Design review of a minibinder against a bacterial RNA polymerase sigma factor

A tryptophan in the tail of the target, a bacterial RNA polymerase sigma factor, stands out in a site built mostly from helices. The binder is a helical miniprotein of 65 residues. All structures here, and the direction of every change in binding, come from computation and are not confirmed by measurement.

Target sequence: MGASEGLTDWVRRAAHGEASAYSEIYRRTRPLVARLVGGFAQLDSDEVEDVIQETFVRAFRALPRLKEPGAFESWLLSIARNRARTRLERKSSTRRLEEDVADPEPEPVPHIPEALQLERDIEVVRRLIAELPEGEEKRTVHLFYVEGELSAREIAEKLGVGKSAVTMRLERFRSRIKRELLRRVLAGRWE

Starting binder: MTSRERKARLRELMSRVDPSRLSPEDRRIFAAVRIFAAAQIMGPGVNPADADELEGLLSGLIAAQ

The two are predicted to dock like this:
């Protein structure tokens, strides 16, 4: 069954608990990972091997959650790139915070039910924000969470206030939603 | 740890919780934790202290199932 024994079929079998499928996936995909990781010139050969090993450990641990078996290869390479970059950050001793950088690494596609659940949960947050009284707190929270394009520093510049005022407003909102969620749990009114 | 890495970690931990294995009380806690995590995921950045708290709560739920 040549077409049905392609990588996608092995990934599907591993996701359904067939332990032997993991070794076949490894054999078929290790050269791709090695080529990607080996392209990071600042990693020596031992570090490349460490990154490859870590990549597969992480990928196989997460494999049951992968909703699209056909996306395995690109997903695997995303993990590899992230691990290589993290290794380089530790070598350089320079930490770079990329809070507002475009996501350079695609997230695994969650199961359809999980994607629907996350979307529903986000809508609850949007509703909590909409229920805030009109004012600077609501405006700040809306810019940060609903529009989602600006960092706290950028919002501070846009609104003409100190960064600490923005972070305080965001902290107050997060404390409010935590308290409200805990109150609902204690009251037994959670769906 | 970057905000992207923190979001990925939260998603990973959330995916490891199977609500059918939780007590009714822990299922309610997980539902609340999901909403708080969604707030961290939808914004452009993640508060490190909140991420640490969420990771602790999620780890506890994983251990309890």
């Amino acid at each position: 069954m040549g077409a049905s024994e392609g990588l996608t079929d092995w990934v599907r079998r591993a996701a359904h608990g067939e332990a032997s499928a993991y070794s076949e996936i490894y054999r078929r995909t290790r050269p791709l990972v090695a080529r990607l990781v080996g392209g990071f010139a600042q990693l020596d050969s031992d570090e490349v091997e460490d990154v490859i090993q870590e990549t597969f450990v992480r990928a196989f641990r997460a494999l049951p959650r992968l909703k699209e078996p056909g996306a395995f290869e690109s997903w695997l390479l995303s993990i590899a790139r992230n691990r290589a970059r993290t290794r380089l950050e530790r070598k350089s001793s320079t930490r770079r915070l990329e809070e507002d950088v475009a996501d350079p690494e695609p997230e695994p596609v969650p199961h359809i039910p999980e994607a629907l659940q996350l979307e529903r949960d986000i809508e609850v947050v949007r509703r909590l924000i909409a229920e805030l009284p009109e004012g600077e707190e609501k405006r700040t929270v809306h810019l940060f969470y609903v529009e989602g394009e600006l960092s706290a520093r950028e919002i501070a510049e846009k609104l003409g206030v100190g960064k600490s005022a923005v972070t305080m407003r965001l902290e107050r909102f997060r404390s409010r939603i935590k308290r409200e969620l805990l109150r609902r749990v204690l009251a037994g009114r959670w769906e | 740890m970057t905000s992207r890495e923190r979001k990925a970690r939260l998603r990973e931990l959330m995916s490891r919780v199977d609500p059918s294995r939780l007590s009714p009380e822990d299922r309610r806690i997980f539902a609340a934790v999901r909403i708080f995590a969604a707030a961290q995921i939808m914004g452009p950045g993640v508060n490190p202290a909140d991420a640490d708290e969420l990771e602790g709560l999620l780890s506890g739920l994983i251990a309890a199932q």

The starting binder lays Ala32, Ile35, Phe36, Ala38, Ala39 and Met42 of its second helix against the target, followed by Pro44 in a loop. Each variant is compared with the baseline, the best design up to that point.

With F36N+N47M, the binder is predicted to bind the target less avidly. Binder Phe36 rests on target Ile177 and Lys178, whereas asparagine keeps only Lys178, and the pose shifts. In the binder's loop, Met47 lies against target Arg174, which Asn47 only grazes. Losing a hydrophobic side chain at position 36 is a plausible cost, though the two edits are not separated.

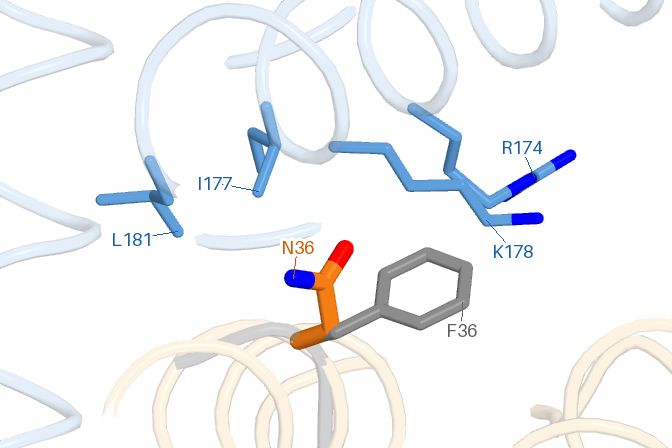
F36N, with the old binder laid onto the new pose, shows the old side chain in gray, the new in orange, and target Arg174, Ile177, Lys178 and Leu181 in blue. Only one of the repeated predictions is pictured each time, with dashes for its possible hydrogen bonds; only those that persist from model to model count as bonds in the text.

Q40M: essentially no change in predicted binding. Gln40, on the binder's second helix, only brushes target Arg174, and methionine finds no lasting partner. The pose moves, but this side chain appears to contribute little either way, and the baseline stays.

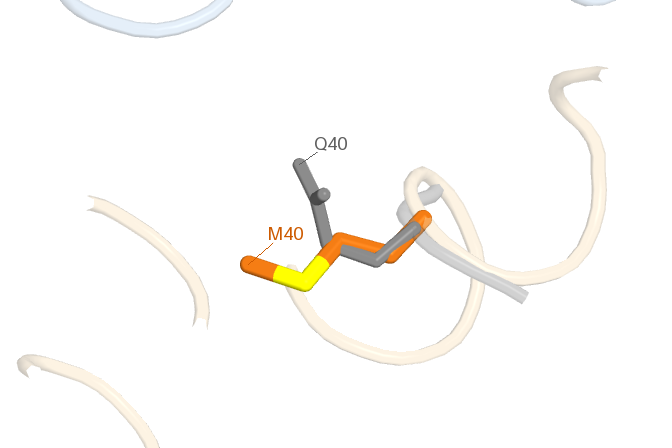
Q40M is shown with the old binder laid onto the new pose and no target residue near enough to draw.

If R34K+I41V is engineered into this binder, the target is expected to find it a far looser partner. On the baseline's second helix, Arg34 lies against target Gln117 and forms a salt bridge with Asp121, while binder Ile41 just reaches target Leu118. Both edits shorten a side chain, but the variant cannot be placed reliably, so its contacts cannot explain the loss.

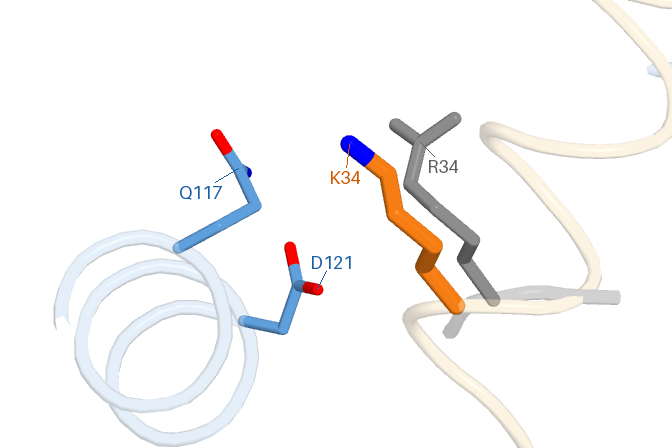
R34K is shown beside target Gln117 and Asp121.

With A8H+F36L, the modelled binder binds the target more avidly. Position 8, on the binder's first helix, holds no stable contact before or after. Leu36 keeps the phenylalanine's contacts with target Ile177 and Lys178 and adds Leu181, while binder Pro44 gains target Leu150. A branched hydrophobic side chain may fit this patch better than a flat ring, although neither edit is tested alone. Both are carried into the new baseline.

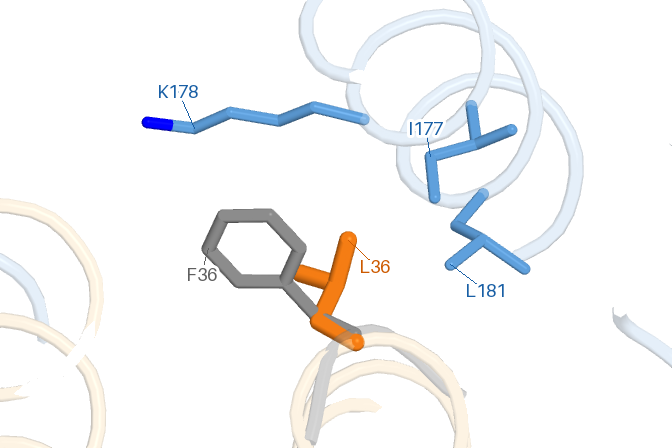
F36L is shown with target Ile177, Lys178 and Leu181, the old binder overlaid on the new pose.

A32V: a worse binder, by prediction. Ala32, on the binder's second helix, lightly touches target Leu181, Val185 and Trp190. Valine sits more firmly on the first two, but binder Pro44 loses target Leu150. The added bulk may disturb how the helix seats, and valine also favors helices less than alanine does.

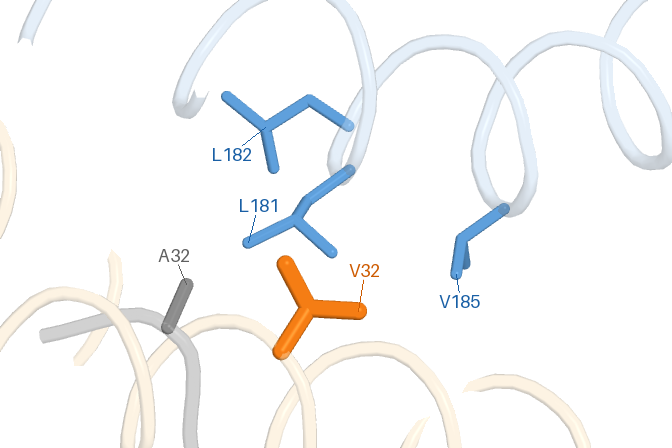
A32V is shown next to target Leu181, Leu182 and Val185.

If A38L+A64L is built into the baseline, the target is predicted to find it a looser partner. Binder Ala38 meets target Asp121 and Ile122, and leucine adds Leu118, but in a different pose. Position 64, on the binder's third helix, has no steady partner in either form. The original pose may lack room for leucine at position 38, though the pairing leaves that uncertain.

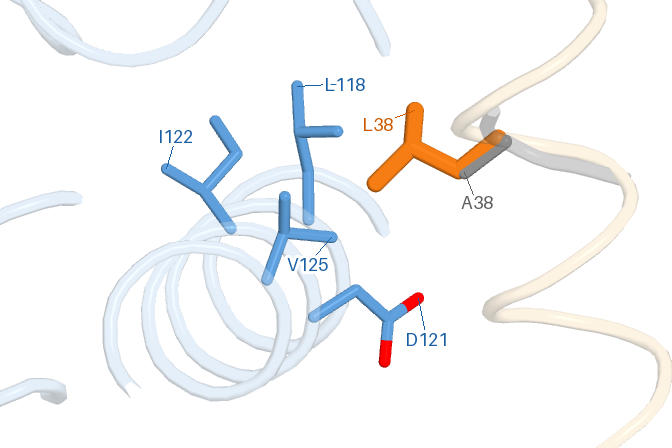
A38L is shown with target Leu118, Asp121, Ile122 and Val125, the old binder overlaid on the new pose.

With M42L, the binder is expected to bind far less avidly. Binder Met42 spans target Ile122, Val125 and Tyr145, and leucine gives up Val125. As the pose shifts, binder Leu36 gains target Leu182, and binder Ala39 gains target Arg174 and a backbone hydrogen bond to Tyr145. However, binder Arg28 leaves target Val185, and binder Ala31 and Ile35 leave target Trp190. Methionine's long, flexible chain seems to fit in a way that keeps the whole helix seated.

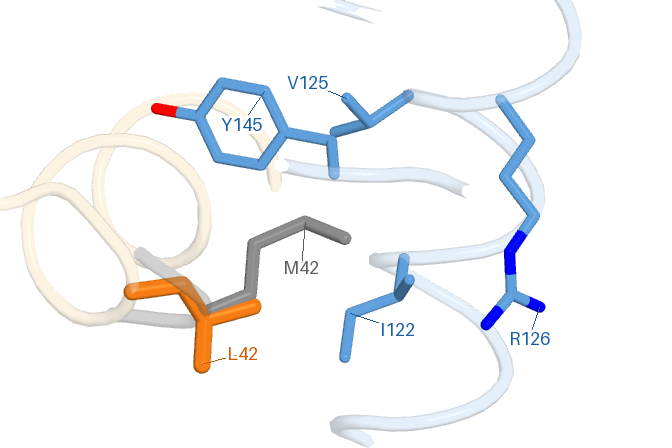
M42L is shown among target Ile122, Val125, Arg126 and Tyr145.

R34K alone: a worse binder in the computed comparison. Binder Lys34 still touches target Asp121, but the arginine's salt bridge to it and its contact with target Gln117 are gone. Since the charge is unchanged, arginine's reach and broad hydrogen-bonding tip probably make the difference.

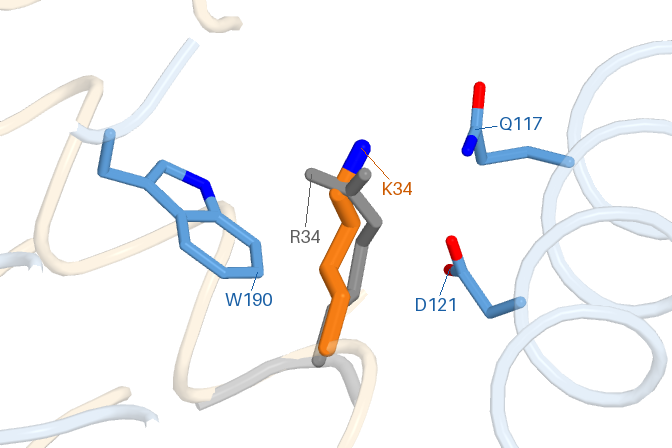
R34K is shown with target Gln117, Asp121 and Trp190.

If S20D+P44L is introduced, the target is expected to find the binder a much looser partner. Both positions lie in binder loops, where Ser20 makes no lasting contact and Pro44 nestles against target Phe144, Gly148 and Leu150. No dependable pose emerges for the variant. The proline is the likelier cause given its contacts, but an effect of Asp20 on the binder cannot be excluded.

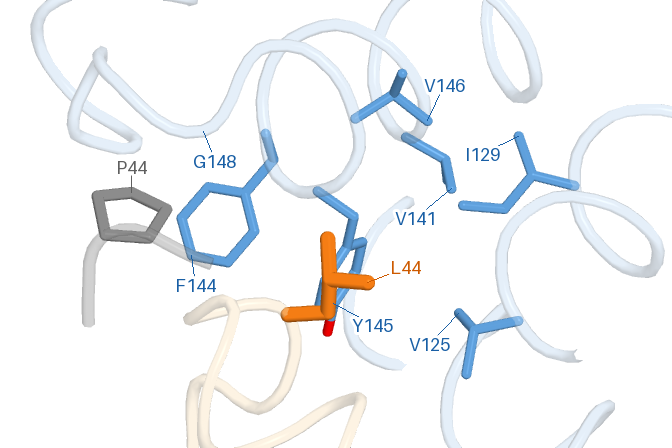
P44L is shown near target Phe144, Tyr145, Gly148 and their neighbors, the variant overlaid on the earlier design's pose.

With I35T, the binder is predicted to bind much as before. Binder Ile35 touches target Asp121, Val124, Leu181 and Trp190. Threonine keeps Val124 and Leu181 in a shifted pose, and binder Pro44 loses target Leu150. The thinner contacts do not explain the level result, though threonine's similar branching may preserve enough of the fit. The baseline retains isoleucine.

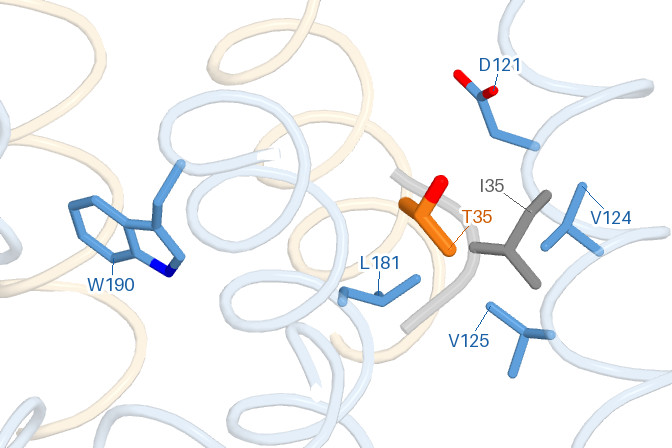
I35T is shown among target Asp121, Val124, Val125, Leu181 and Trp190.

E55K: about the same modelled binding. Glu55, on the binder's third helix, leans on target Tyr26 and hydrogen-bonds to it, while lysine holds no steady contact. Binder Ile35 and Ile41 also lose target Trp190 and Leu118, respectively. The hydrogen bond may be worth little because water can replace it. The edit is not kept.

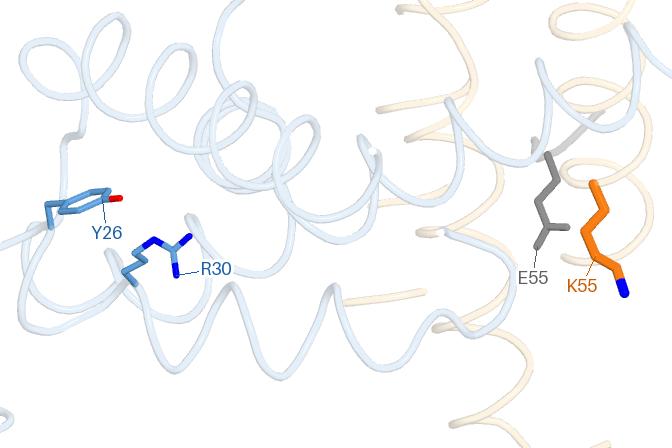
E55K is shown beside target Tyr26 and Arg30.

If A39L is engineered into the baseline, the target is predicted to find it a tighter partner. Binder Ala39 reaches only target Val125, while leucine extends to Tyr145 and Phe173 as well, apparently filling hydrophobic space that alanine leaves open. Binder Arg28 gains a hydrogen bond to the backbone of target Val185, and binder Asp50 a salt bridge with target Lys178, although binder Leu36 loses target Ile177. A39L joins the baseline.

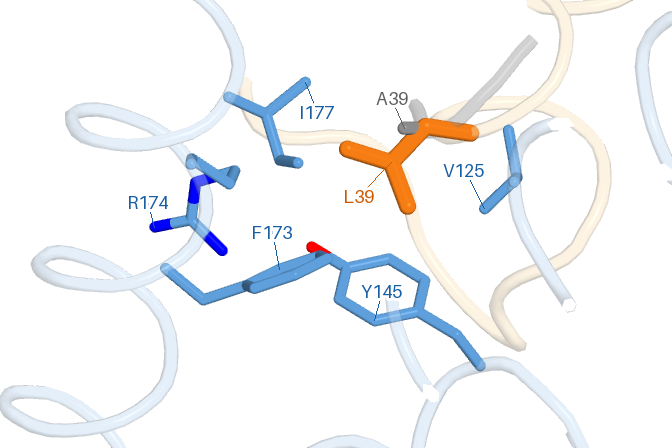
A39L is shown among target Val125, Tyr145, Phe173, Arg174 and Ile177.

With P44L+A63D, the modelled binder binds far less avidly. Binder Leu44 leaves the proline's place on target Phe144 and Gly148 and only skims Tyr145 and Arg174. On the binder's third helix, Asp63 loses the alanine's contacts with target Phe60 and Arg61. The pose shifts, parting binder Leu13 from target Gln53 and breaking the hydrogen bonds of binder Arg28 and Glu55 to the target. Both variants containing P44L fare badly, which suggests that the rigid proline shapes the loop, but a charge beside target Phe60 could also be costly.

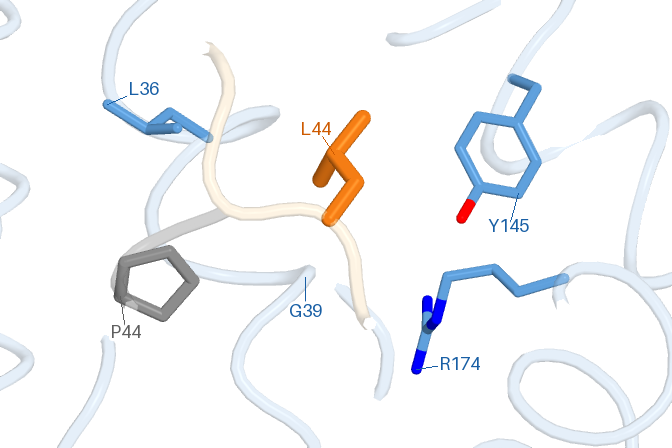
P44L is shown with target Leu36, Gly39, Tyr145 and Arg174, the old binder overlaid on the new pose.

G45T: a better binder, as computed. Gly45, in the binder's loop, has no stable contact, and threonine only grazes target Phe144, while binder Ile62 loses a backbone hydrogen bond to target Arg61. These contacts hardly account for the gain, but replacing a flexible glycine may steady the loop. The edit is carried forward.

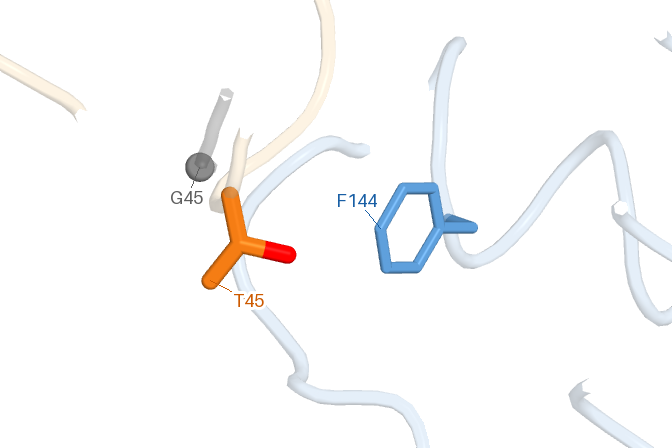
G45T is shown next to target Phe144.

If A31F+G60Y is added, the target is expected to find the binder a looser partner. Position 31, on the binder's second helix, rests on target Trp190 as either residue. On its third helix, Gly60 just reaches target Tyr22 and Phe60, whereas tyrosine lies against Ala19 and Tyr22. Binder Arg9 gains a salt bridge with target Asp50, binder Asp52 meets target Tyr26, and binder Ile62 regains its bond to target Arg61. The added contacts do not explain the loss, though either large ring might crowd the interface.

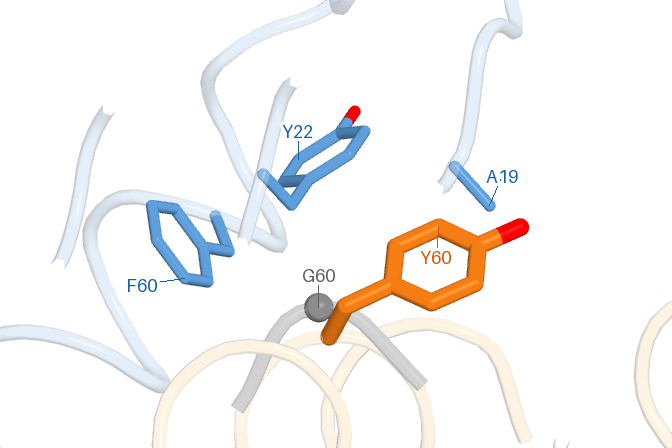
G60Y is shown with target Ala19, Tyr22 and Phe60.

The best design overall carries A8H+F36L+A39L+G45T. It is predicted to bind far better than the starting binder, and its interface is modelled with confidence.

Final binder: MTSRERKHRLRELMSRVDPSRLSPEDRRIFAAVRILAALQIMGPTVNPADADELEGLLSGLIAAQ

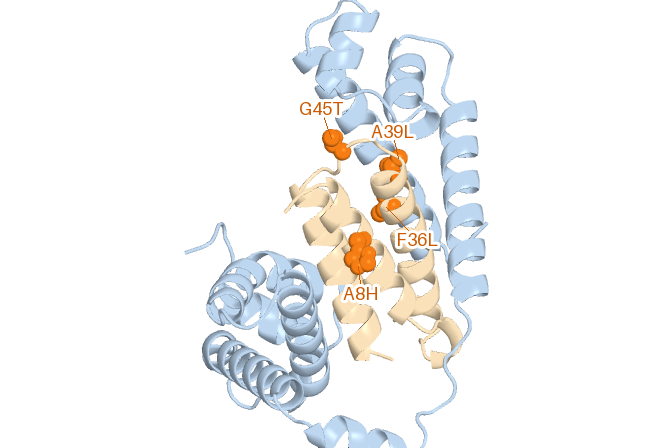
The final complex is shown with the target in pale blue, the binder in pale orange and the side chains that differ from the start as orange spheres.

For this target, the predictions favor a binder helix with carefully sized hydrophobic side chains. They prefer leucine at binder position 39 against target Val125, Tyr145 and Phe173, and methionine at position 42 across target Ile122, Val125 and Tyr145. Leucine at position 36, against target Lys178 and Leu181, also looks suitable, on the evidence of a paired edit. Binder position 32, and probably 38, is best left as alanine, while 35 tolerates threonine and 40 and 55 accept the edits tried. In the binder's loop, proline at 44 and threonine at 45 are favored beside target Phe144.

Around that core, the predictions favor arginine at binder position 34 for target Asp121. Binder Asp50 and Glu53 complement the basic patch of target Arg174 and Lys178, though neither is varied. The edits to avoid are M42L, R34K and A32V, conservative as they look. Paired edits also caution against replacing binder Pro44, placing asparagine at 36 or aspartate at 63, and adding large rings at 31 and 60. Predicted binding here follows how well a side chain fits more closely than how much of the target it touches.